Antibody substitutions against a Curtobacterium tetratricopeptide repeat protein

The target is a tetratricopeptide repeat protein from Curtobacterium, or possibly one domain of it. The site is a mostly helical surface that mixes hydrophobic patches with polar and charged side chains.

Target sequence: MSEYDVLVAECVGTALEAVMRQHRGKALLANGETERAVEDFQRAVELRRTADPVLLASAEQGLAVARARVDRGSSQPKWRATGW

Starting antibody Fv: VH: QVQLVQSGAEVKKPGSSVKVSCKASGGNSRLFTLHWVRQAPGQGLEWMGIIISTNDTAYYNQRFKGRVTITADESTSTAYMELSSLRSEDTAVYYCARRDPESLNFDSLAVWGQGTLVTVSS VL: DIVMTQTPLSLSVTPGQPASISCRSSQSLVELDGDTLLHWYLQKPGQSPQLLIYEVSNRASGVPDRFSGSGSGTDFTLKISRVEAEDVGVYYCMQSLGIPVTFGQGTKLEIK

A model of the two together, with the target as the first chain:
């Protein structure tokens, strides 16, 4: 994680920023840091608006996954959490 | 587990149009991104385009020169591909495909529809 | 367009023997920082394509470990350590680095 924090910081404002944020976003999701992952994927989507559409789609998918995991952590799903 | 279910086979005359539907169901059925791929009889796979439904933007293989329109209706979890000015060369099985909505693998097509045969004959 | 070239276009394999399929791209499939956006699919007779390997070497869920992928840059290989009857079909490589998304021509695997 700390290596990605340095890499992202060094890449801000360069062509590599979107790629580095997507990589850190994936690592943050794997580590359960879902709200930080949302921030990275949001920025990757913003930076990729003019990139190749399949790369934009990849960032959009990451954002969707991250947001869904935040919702599971911050709100109760429709099914009831009973009987466990 | 998300599934993609496509509309049934169609027989069309040259010069007409066809609109194929692809409905997502089960699991996380939101459409975020969806690709269309076709396969002519006995031939390989040809990518037609992608829709990113979160911003309602579609991108196309320029080989089709504006004959393809891809749309989505999130309220029904259904995407559509319309191919106009049909020719005999457009005879193919048309597939919708998407990324796994729960996986960190964002770049491959993990879920495929069953395919829709479109036959163009006079 | 990124051209994907597969060799061989067909294979006939005795059950239990290994198989190897090559895929070559007309340009590097490495996205700036090292992810390589090359994927493998199997289309069994009468079925939709199914994902086997993503990002060169990662097996998709449920794919047996006799399937493996390797390669870098522009040269990629799919290997089957011991071919089984259920492995019959057409194998495709695919790149997802840029539109249009492109596939190799396909490699038909048959049992002899």
């Amino acid at each position: 994680m700390s290596e990605y924090d340095v890499l992202v910081a060094e890449c801000v404002g360069t062509a590599l920023e979107a790629v580095m944020r997507q990589h850190r976003g994936k690592a943050l999701l794997a580590n359960g840091e879902t709200e930080r992952a949302v921030e990275d994927f949001q920025r990757a989507v913003e930076l990729r608006r003019t990139a190749d559409p399949v790369l934009l789609a990849s960032a959009e998918q990451g954002l969707a996954v991250a947001r869904a995991r935040v919702d599971r952590g911050s709100s109760q799903p429709k099914w009831r959490a009973t009987g466990w | 587990q998300v599934q993609l279910v496509q509309s049934g086979a169609e027989v069309k005359k040259p010069g007409s149009s066809v609109k194929v539907s692809c409905k997502a169901s089960g699991g996380n059925s939101r459409l975020f991104t969806l690709h269309w791929v076709r396969q002519a009889p006995g031939q390989g796979l040809e990518w037609m385009g992608i829709i990113i439904s979160t911003n309602d933007t579609a991108y196309y293989n320029q080989r089709f020169k504006g004959r393809v329109t891809i749309t989505a209706d999130e309220s029904t979890s259904t995407a559509y591909m319309e191919l106009s000015s049909l020719r005999s060369e457009d005879t193919a099985v048309y597939y919708c495909a998407r990324r796994d909505p729960e996986s960190l693998n964002f770049d491959s097509l993990a879920v495929w529809g069953q395919g829709t045969l479109v036959t163009v004959s006079s | 367009d990124i051209v994907m070239t597969q060799t061989p276009l067909s294979l006939s394999v005795t059950p239990g023997q290994p198989a190897s399929i090559s895929c070559r791209s007309s340009q590097s499939l490495v996205e700036l920082d090292g992810d390589t956006l090359l994927h493998w699919y199997l289309q069994k007779p009468g079925q939709s394509p199914q994902l086997l390997i993503y990002e060169v070497s990662n097996r998709a869920s449920g794919v047996p470990d006799r399937f493996s992928g390797s390669g870098s840059g522009t040269d990629f290989t799919l290997k089957i350590s011991r071919v089984e009857a259920e492995d019959v079909g057409v194998y495709y490589c695919m790149q997802s680095l840029g539109i249009p998304v492109t596939f190799g021509q396909g490699t038909k695997l048959e049992i002899k």

All structures and outcomes here are computed predictions, untested at the bench. Antibody residues are marked HC (heavy chain) or LC (light chain), and unmarked residues belong to the target. Numbering runs sequentially along each chain.

1. Does HC p.Arg99Lys + LC p.Leu97Lys strengthen, weaken or preserve binding? HC Arg99 in CDR-H3 rests against Ala57 and Gln61, while LC Leu97 in CDR-L3 grazes Asp52, Val54 and Leu55. The pair is predicted to weaken binding, so the starting design stays. The variant cannot be placed reliably on the target, leaving no contacts to explain why.

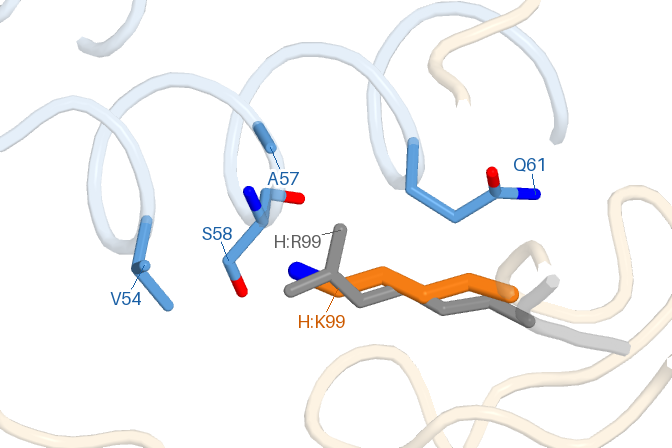
HC p.Arg99Lys, with the old side chain gray, the new one orange, and target Val54, Ala57, Ser58 and Gln61 blue. The close-ups each come from a single predicted structure, whose polar contacts are dashed; the text follows the consensus of the predictions, so the two can differ.

2. Is HC p.Asn55Arg an upgrade? The CDR-H2 asparagine only brushes Leu56 and Glu60. Yes, it is a predicted upgrade, and it is carried forward. Arginine lies against both residues and forms a salt bridge with Glu60, while HC Leu104 gains contact with Ala30. A longer, positive side chain probably suits this acidic spot.

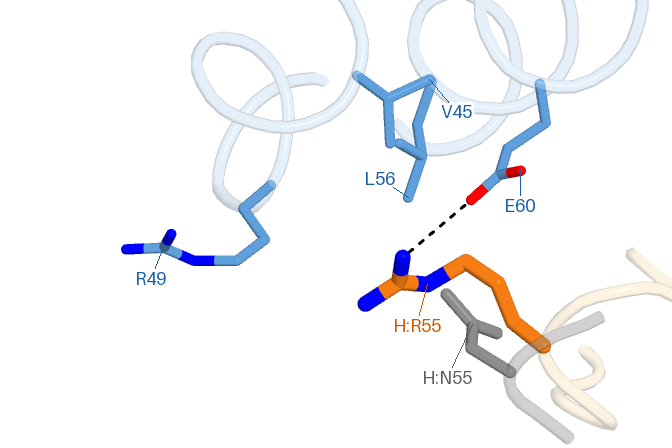
HC p.Asn55Arg beside target Val45, Arg49, Leu56 and Glu60.

3. How would HC p.Phe106Met + LC p.Leu32Arg change the interaction? HC Phe106 in CDR-H3 nestles among Lys26, Phe41, Ser58, Gln61, Gly62 and Val65, and LC Leu32 in CDR-L1 covers Leu16 and Val19. The modelled interaction weakens. Methionine keeps only Lys26, Gln61 and Gly62, and arginine meets Ala15 and Leu16. Losing the ring, or placing charge on a hydrophobic patch, may outweigh a new hydrogen bond from LC Asp35 to His23.

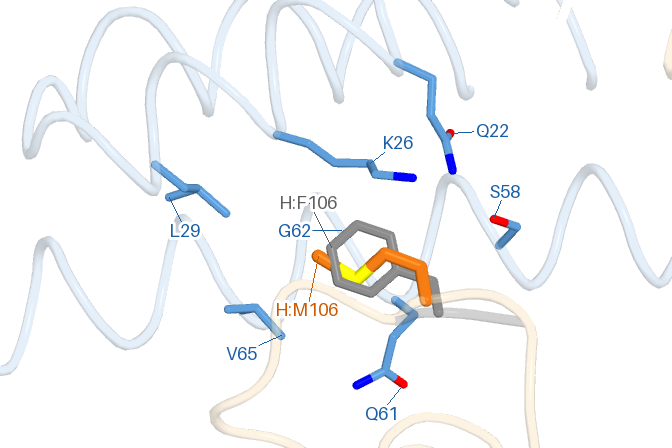
HC p.Phe106Met among target Lys26, Ser58, Gln61, Gly62 and Val65.

4. Is LC p.Leu97Asn + LC p.Ile99Leu at least as good as the best design so far? In CDR-L3, LC Leu97 skims Asp52, Val54 and Leu55, while LC Ile99 touches Pro53 and has a backbone hydrogen bond with Asp52. No, it is predicted to fall far short. The model finds no dependable binding arrangement, so the cause remains open.

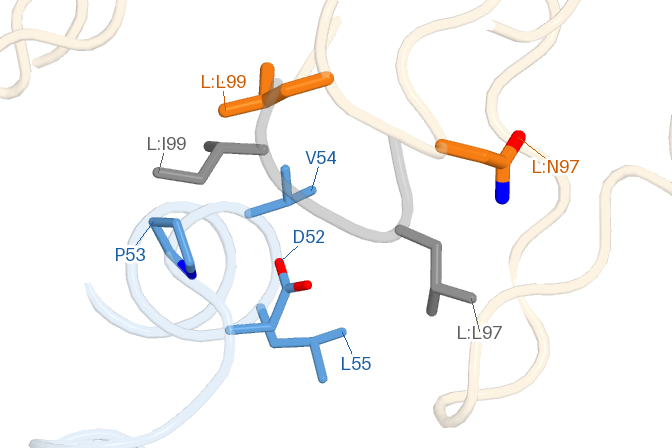
LC p.Leu97Asn + LC p.Ile99Leu near target Asp52, Pro53, Val54 and Leu55.

5. What is the best estimate for HC p.Phe32Tyr + LC p.Ile99Ser: stronger, weaker or unchanged binding? HC Phe32 in CDR-H1 contacts Ala64, and LC Ile99 sits against Pro53, with a backbone bond to Asp52. Stronger, by this prediction, and both substitutions are kept. Tyrosine adds contact with Gln61. Serine gives up Pro53 but keeps the backbone bond and adds a hydrogen bond to Asp52. Either gain could be responsible.

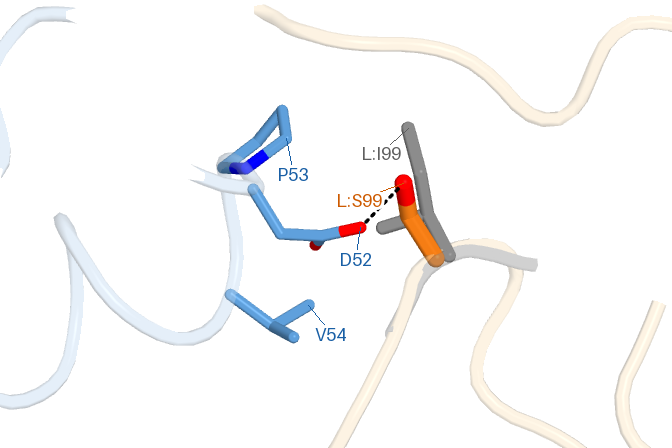
LC p.Ile99Ser beside target Asp52, Pro53 and Val54.

6. Does HC p.Ile52Asn count as an upgrade? This CDR-H2 isoleucine lies across Leu56, Ala57 and Glu60. No, it is a computed downgrade. Asparagine hydrogen-bonds to Glu60, but the packing disappears, as do hydrogen bonds from HC Thr33 to Gln61 and HC Thr54 to Glu60. Isoleucine's hydrophobic fit probably also holds those neighbors in place.

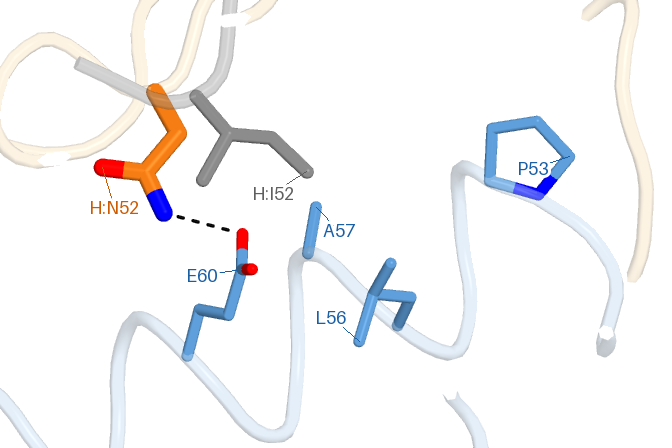
HC p.Ile52Asn with target Pro53, Leu56, Ala57 and Glu60.

7. What would HC p.Tyr59Leu + LC p.Gly34Val do to the interaction? HC Tyr59 in CDR-H2 leans on Pro53, and LC Gly34 in CDR-L1 hardly reaches Val19 and His23. The pair is expected to weaken it greatly. Leucine retains Pro53 and valine presses against Val19 and His23, but LC Asp35 and LC Glu55 lose their salt bridges with Lys26. Replacing a flexible glycine may shift the light chain's loops, though the missing tyrosine ring could also matter.

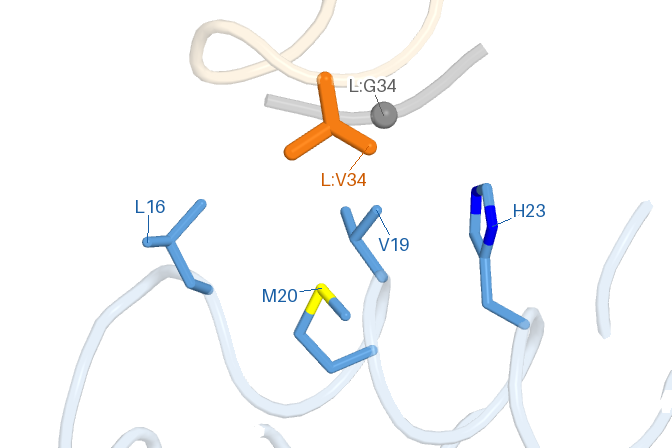
LC p.Gly34Val near target Leu16, Val19, Met20 and His23.

8. Does LC p.Asp33Asn + LC p.Gly98Gln meet the bar set by the best design so far? LC Asp33 in CDR-L1 touches Leu16, and LC Gly98 in CDR-L3 grazes Asp52 and Val54. Yes, it roughly matches it in the prediction, but is not adopted. Asparagine only brushes Leu16 and Met20, and glutamine stays as marginal as glycine. Both positions seem peripheral enough to accept these amides.

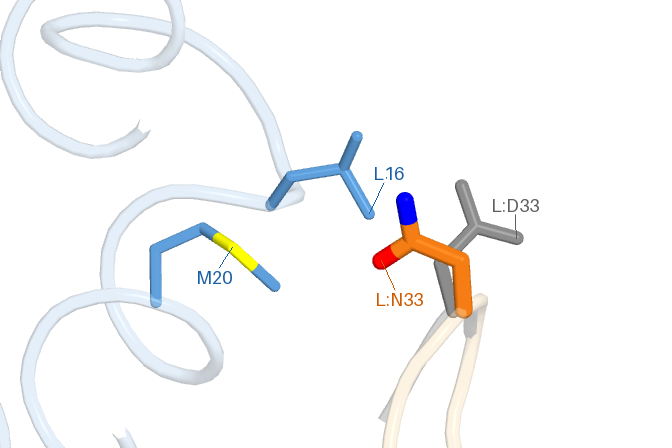
LC p.Asp33Asn beside target Leu16 and Met20.

9. Would HC p.Asp107Tyr + LC p.Gly98Tyr strengthen, weaken or preserve binding? HC Asp107 in CDR-H3 hydrogen-bonds to Ser58, while LC Gly98 lies at the fringe of Asp52 and Val54. Predicted binding weakens sharply. The tyrosines rest on Ser58 and Asp52 respectively, and HC Phe106 loses Val65. HC Arg99 takes over hydrogen bonding to Ser58, yet one or both rings may be too bulky here.

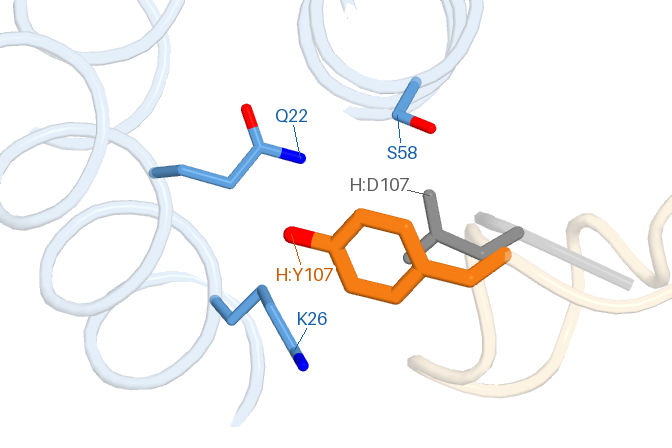
HC p.Asp107Tyr with target Gln22, Lys26 and Ser58.

10. Is HC p.Thr54Ser + LC p.Ser99Thr an upgrade? HC Thr54 in CDR-H2 hydrogen-bonds to Glu60, as LC Ser99 does to Asp52. No, it is more of a sidegrade in the model, and is not kept. These bonds all persist, which suggests that a small hydroxyl side chain serves at either position, with or without the extra methyl group.

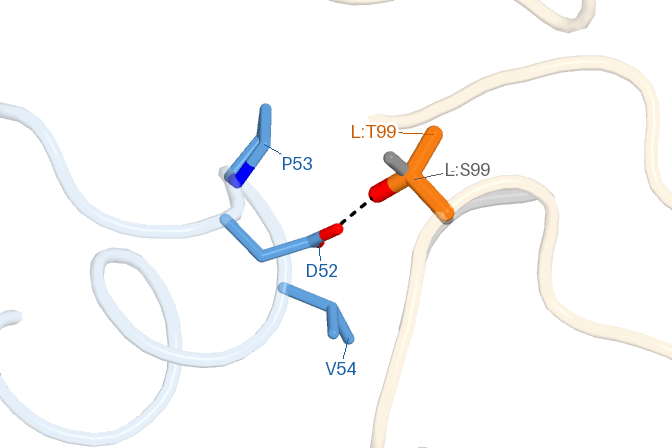
LC p.Ser99Thr beside target Asp52, Pro53 and Val54.

11. How would HC p.Leu104Tyr + LC p.Ser99His affect the interaction? HC Leu104 in CDR-H3 sits on Leu29 and Ala30, and LC Ser99 hydrogen-bonds to Asp52. The computed interaction is far weaker. No trustworthy bound structure emerges, so crowding by the larger rings is only a guess.

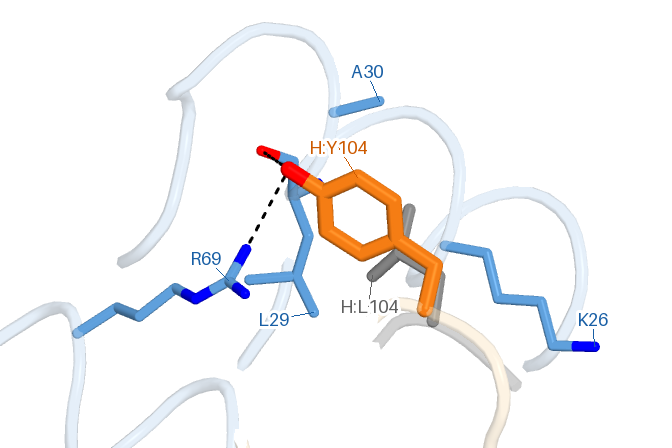
HC p.Leu104Tyr near target Lys26, Leu29, Ala30 and Arg69.

12. Can HC p.Glu102Trp + HC p.Phe106Asn equal the best design so far? In CDR-H3, HC Glu102 has a salt bridge with Arg72 and a backbone hydrogen bond with Arg69, while HC Phe106 contacts Lys26, Phe41, Gln61, Gly62 and Val65. No, it is predicted to fall short. Tryptophan lies against Arg69 and Ala81, and asparagine finds no lasting partner. The lost charge pair, the lost aromatic packing or both are likely causes.

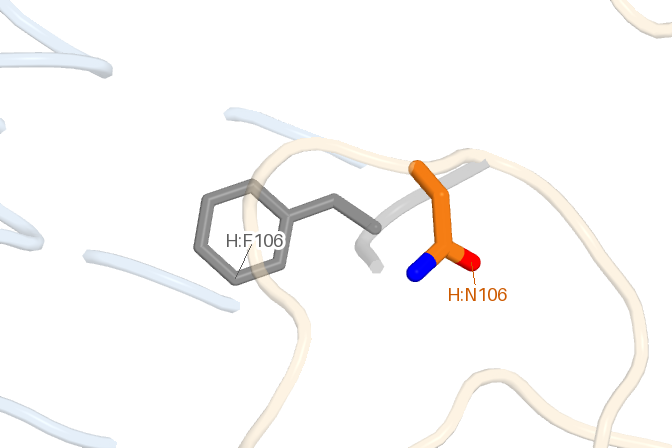
HC p.Phe106Asn, with the old binder laid onto the new pose and no target residue close enough to draw.

13. Is binding stronger, weaker or preserved with HC p.Leu104Val + LC p.Leu32Phe? HC Leu104 touches Leu29 and Ala30, and LC Leu32 touches Leu16 and Val19. Weaker, by the model's estimate. Valine contacts Lys26 and Leu29, phenylalanine keeps the old partners, and HC Asp107 gains a salt bridge with Lys26. These contacts do not readily explain the decline.

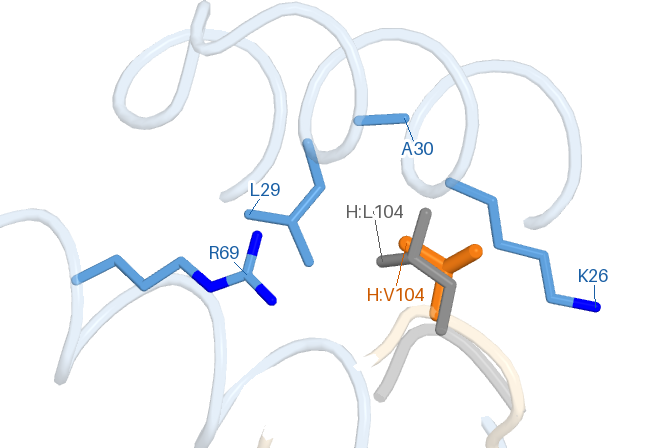
HC p.Leu104Val with target Lys26, Leu29, Ala30 and Arg69.

14. Would HC p.Ile52Leu + HC p.Tyr59Lys be an upgrade? HC Ile52 spans Leu56, Ala57 and Glu60, and HC Tyr59 rests on Pro53. No, the prediction is a downgrade. Leucine reaches only Leu56, lysine stays on Pro53, and HC Thr33 loses its hydrogen bond to Gln61. Isoleucine's shape may matter as well as its hydrophobicity, although lysine could share the blame.

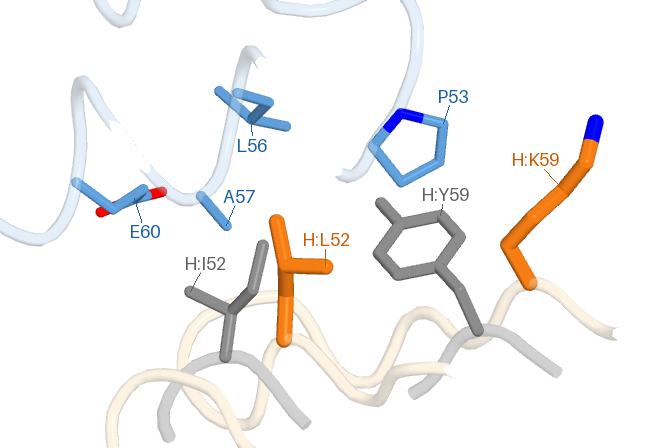
HC p.Ile52Leu + HC p.Tyr59Lys beside target Pro53, Leu56, Ala57 and Glu60.

15. How would HC p.Arg99Pro + LC p.Asp33Gly change the interaction? HC Arg99 now contacts Gln61, and LC Asp33 lies against Leu16. The pair is predicted to strengthen it, and both substitutions are kept. Proline retains Gln61, which HC Thr33 now also packs against, while glycine only skims Leu16, Val19, Met20 and His23. Proline may stiffen CDR-H3, or removing a charge beside hydrophobic Leu16 may help; the contacts do not settle it.

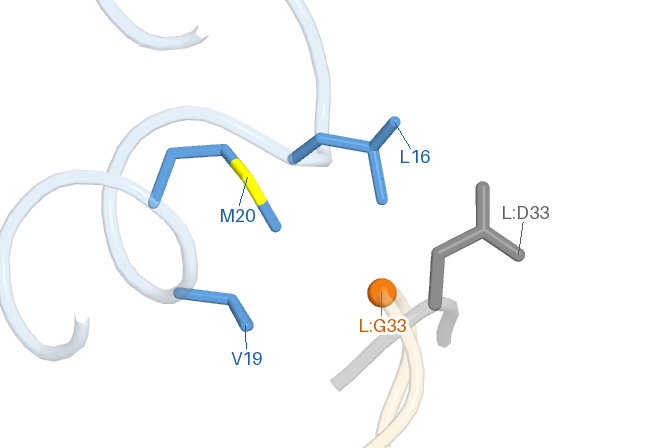
LC p.Asp33Gly near target Leu16, Val19 and Met20.

The best design overall is HC p.Phe32Tyr + HC p.Asn55Arg + HC p.Arg99Pro + LC p.Asp33Gly + LC p.Ile99Ser. It is predicted to be far better than the start, and its interface is modelled with confidence.

Final sequence: VH: QVQLVQSGAEVKKPGSSVKVSCKASGGNSRLYTLHWVRQAPGQGLEWMGIIISTRDTAYYNQRFKGRVTITADESTSTAYMELSSLRSEDTAVYYCARPDPESLNFDSLAVWGQGTLVTVSS VL: DIVMTQTPLSLSVTPGQPASISCRSSQSLVELGGDTLLHWYLQKPGQSPQLLIYEVSNRASGVPDRFSGSGSGTDFTLKISRVEAEDVGVYYCMQSLGSPVTFGQGTKLEIK

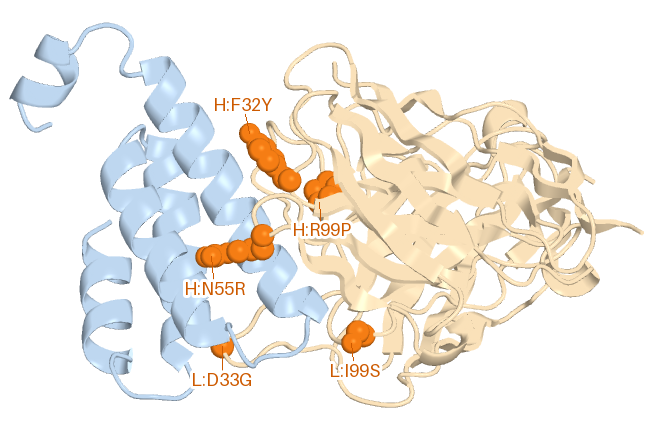
The whole final complex, with the target pale blue, the binder pale orange, and side chains that differ from the start as orange spheres.

Against this target, the predictions favor a packed center: an aromatic ring at HC 106 among Lys26, Phe41 and Val65, and isoleucine at HC 52 over Leu56 and Ala57. Around these, the favored design has tyrosines at HC 32 and HC 59, against Ala64 and Pro53, and leucines at HC 104 and LC 32, against Leu29 and Leu16. Proline at HC 99 and glycine at LC 33 are favored as a pair.

The predictions also favor matching the target's polar groups. HC Arg55 pairs with Glu60, HC Glu102 with Arg72, LC Glu31 with Arg48 and LC Glu55 with Lys26, while HC Asp107 bonds to Ser58 and a small hydroxyl side chain at LC 99 bonds to Asp52.

They argue most directly against asparagine at HC 52. On the less certain evidence of paired substitutions, they also discourage removing the HC 106 ring, putting polar residues at LC 97 or valine at LC 34, and adding bulky rings at HC 104, HC 107, LC 98 or LC 99.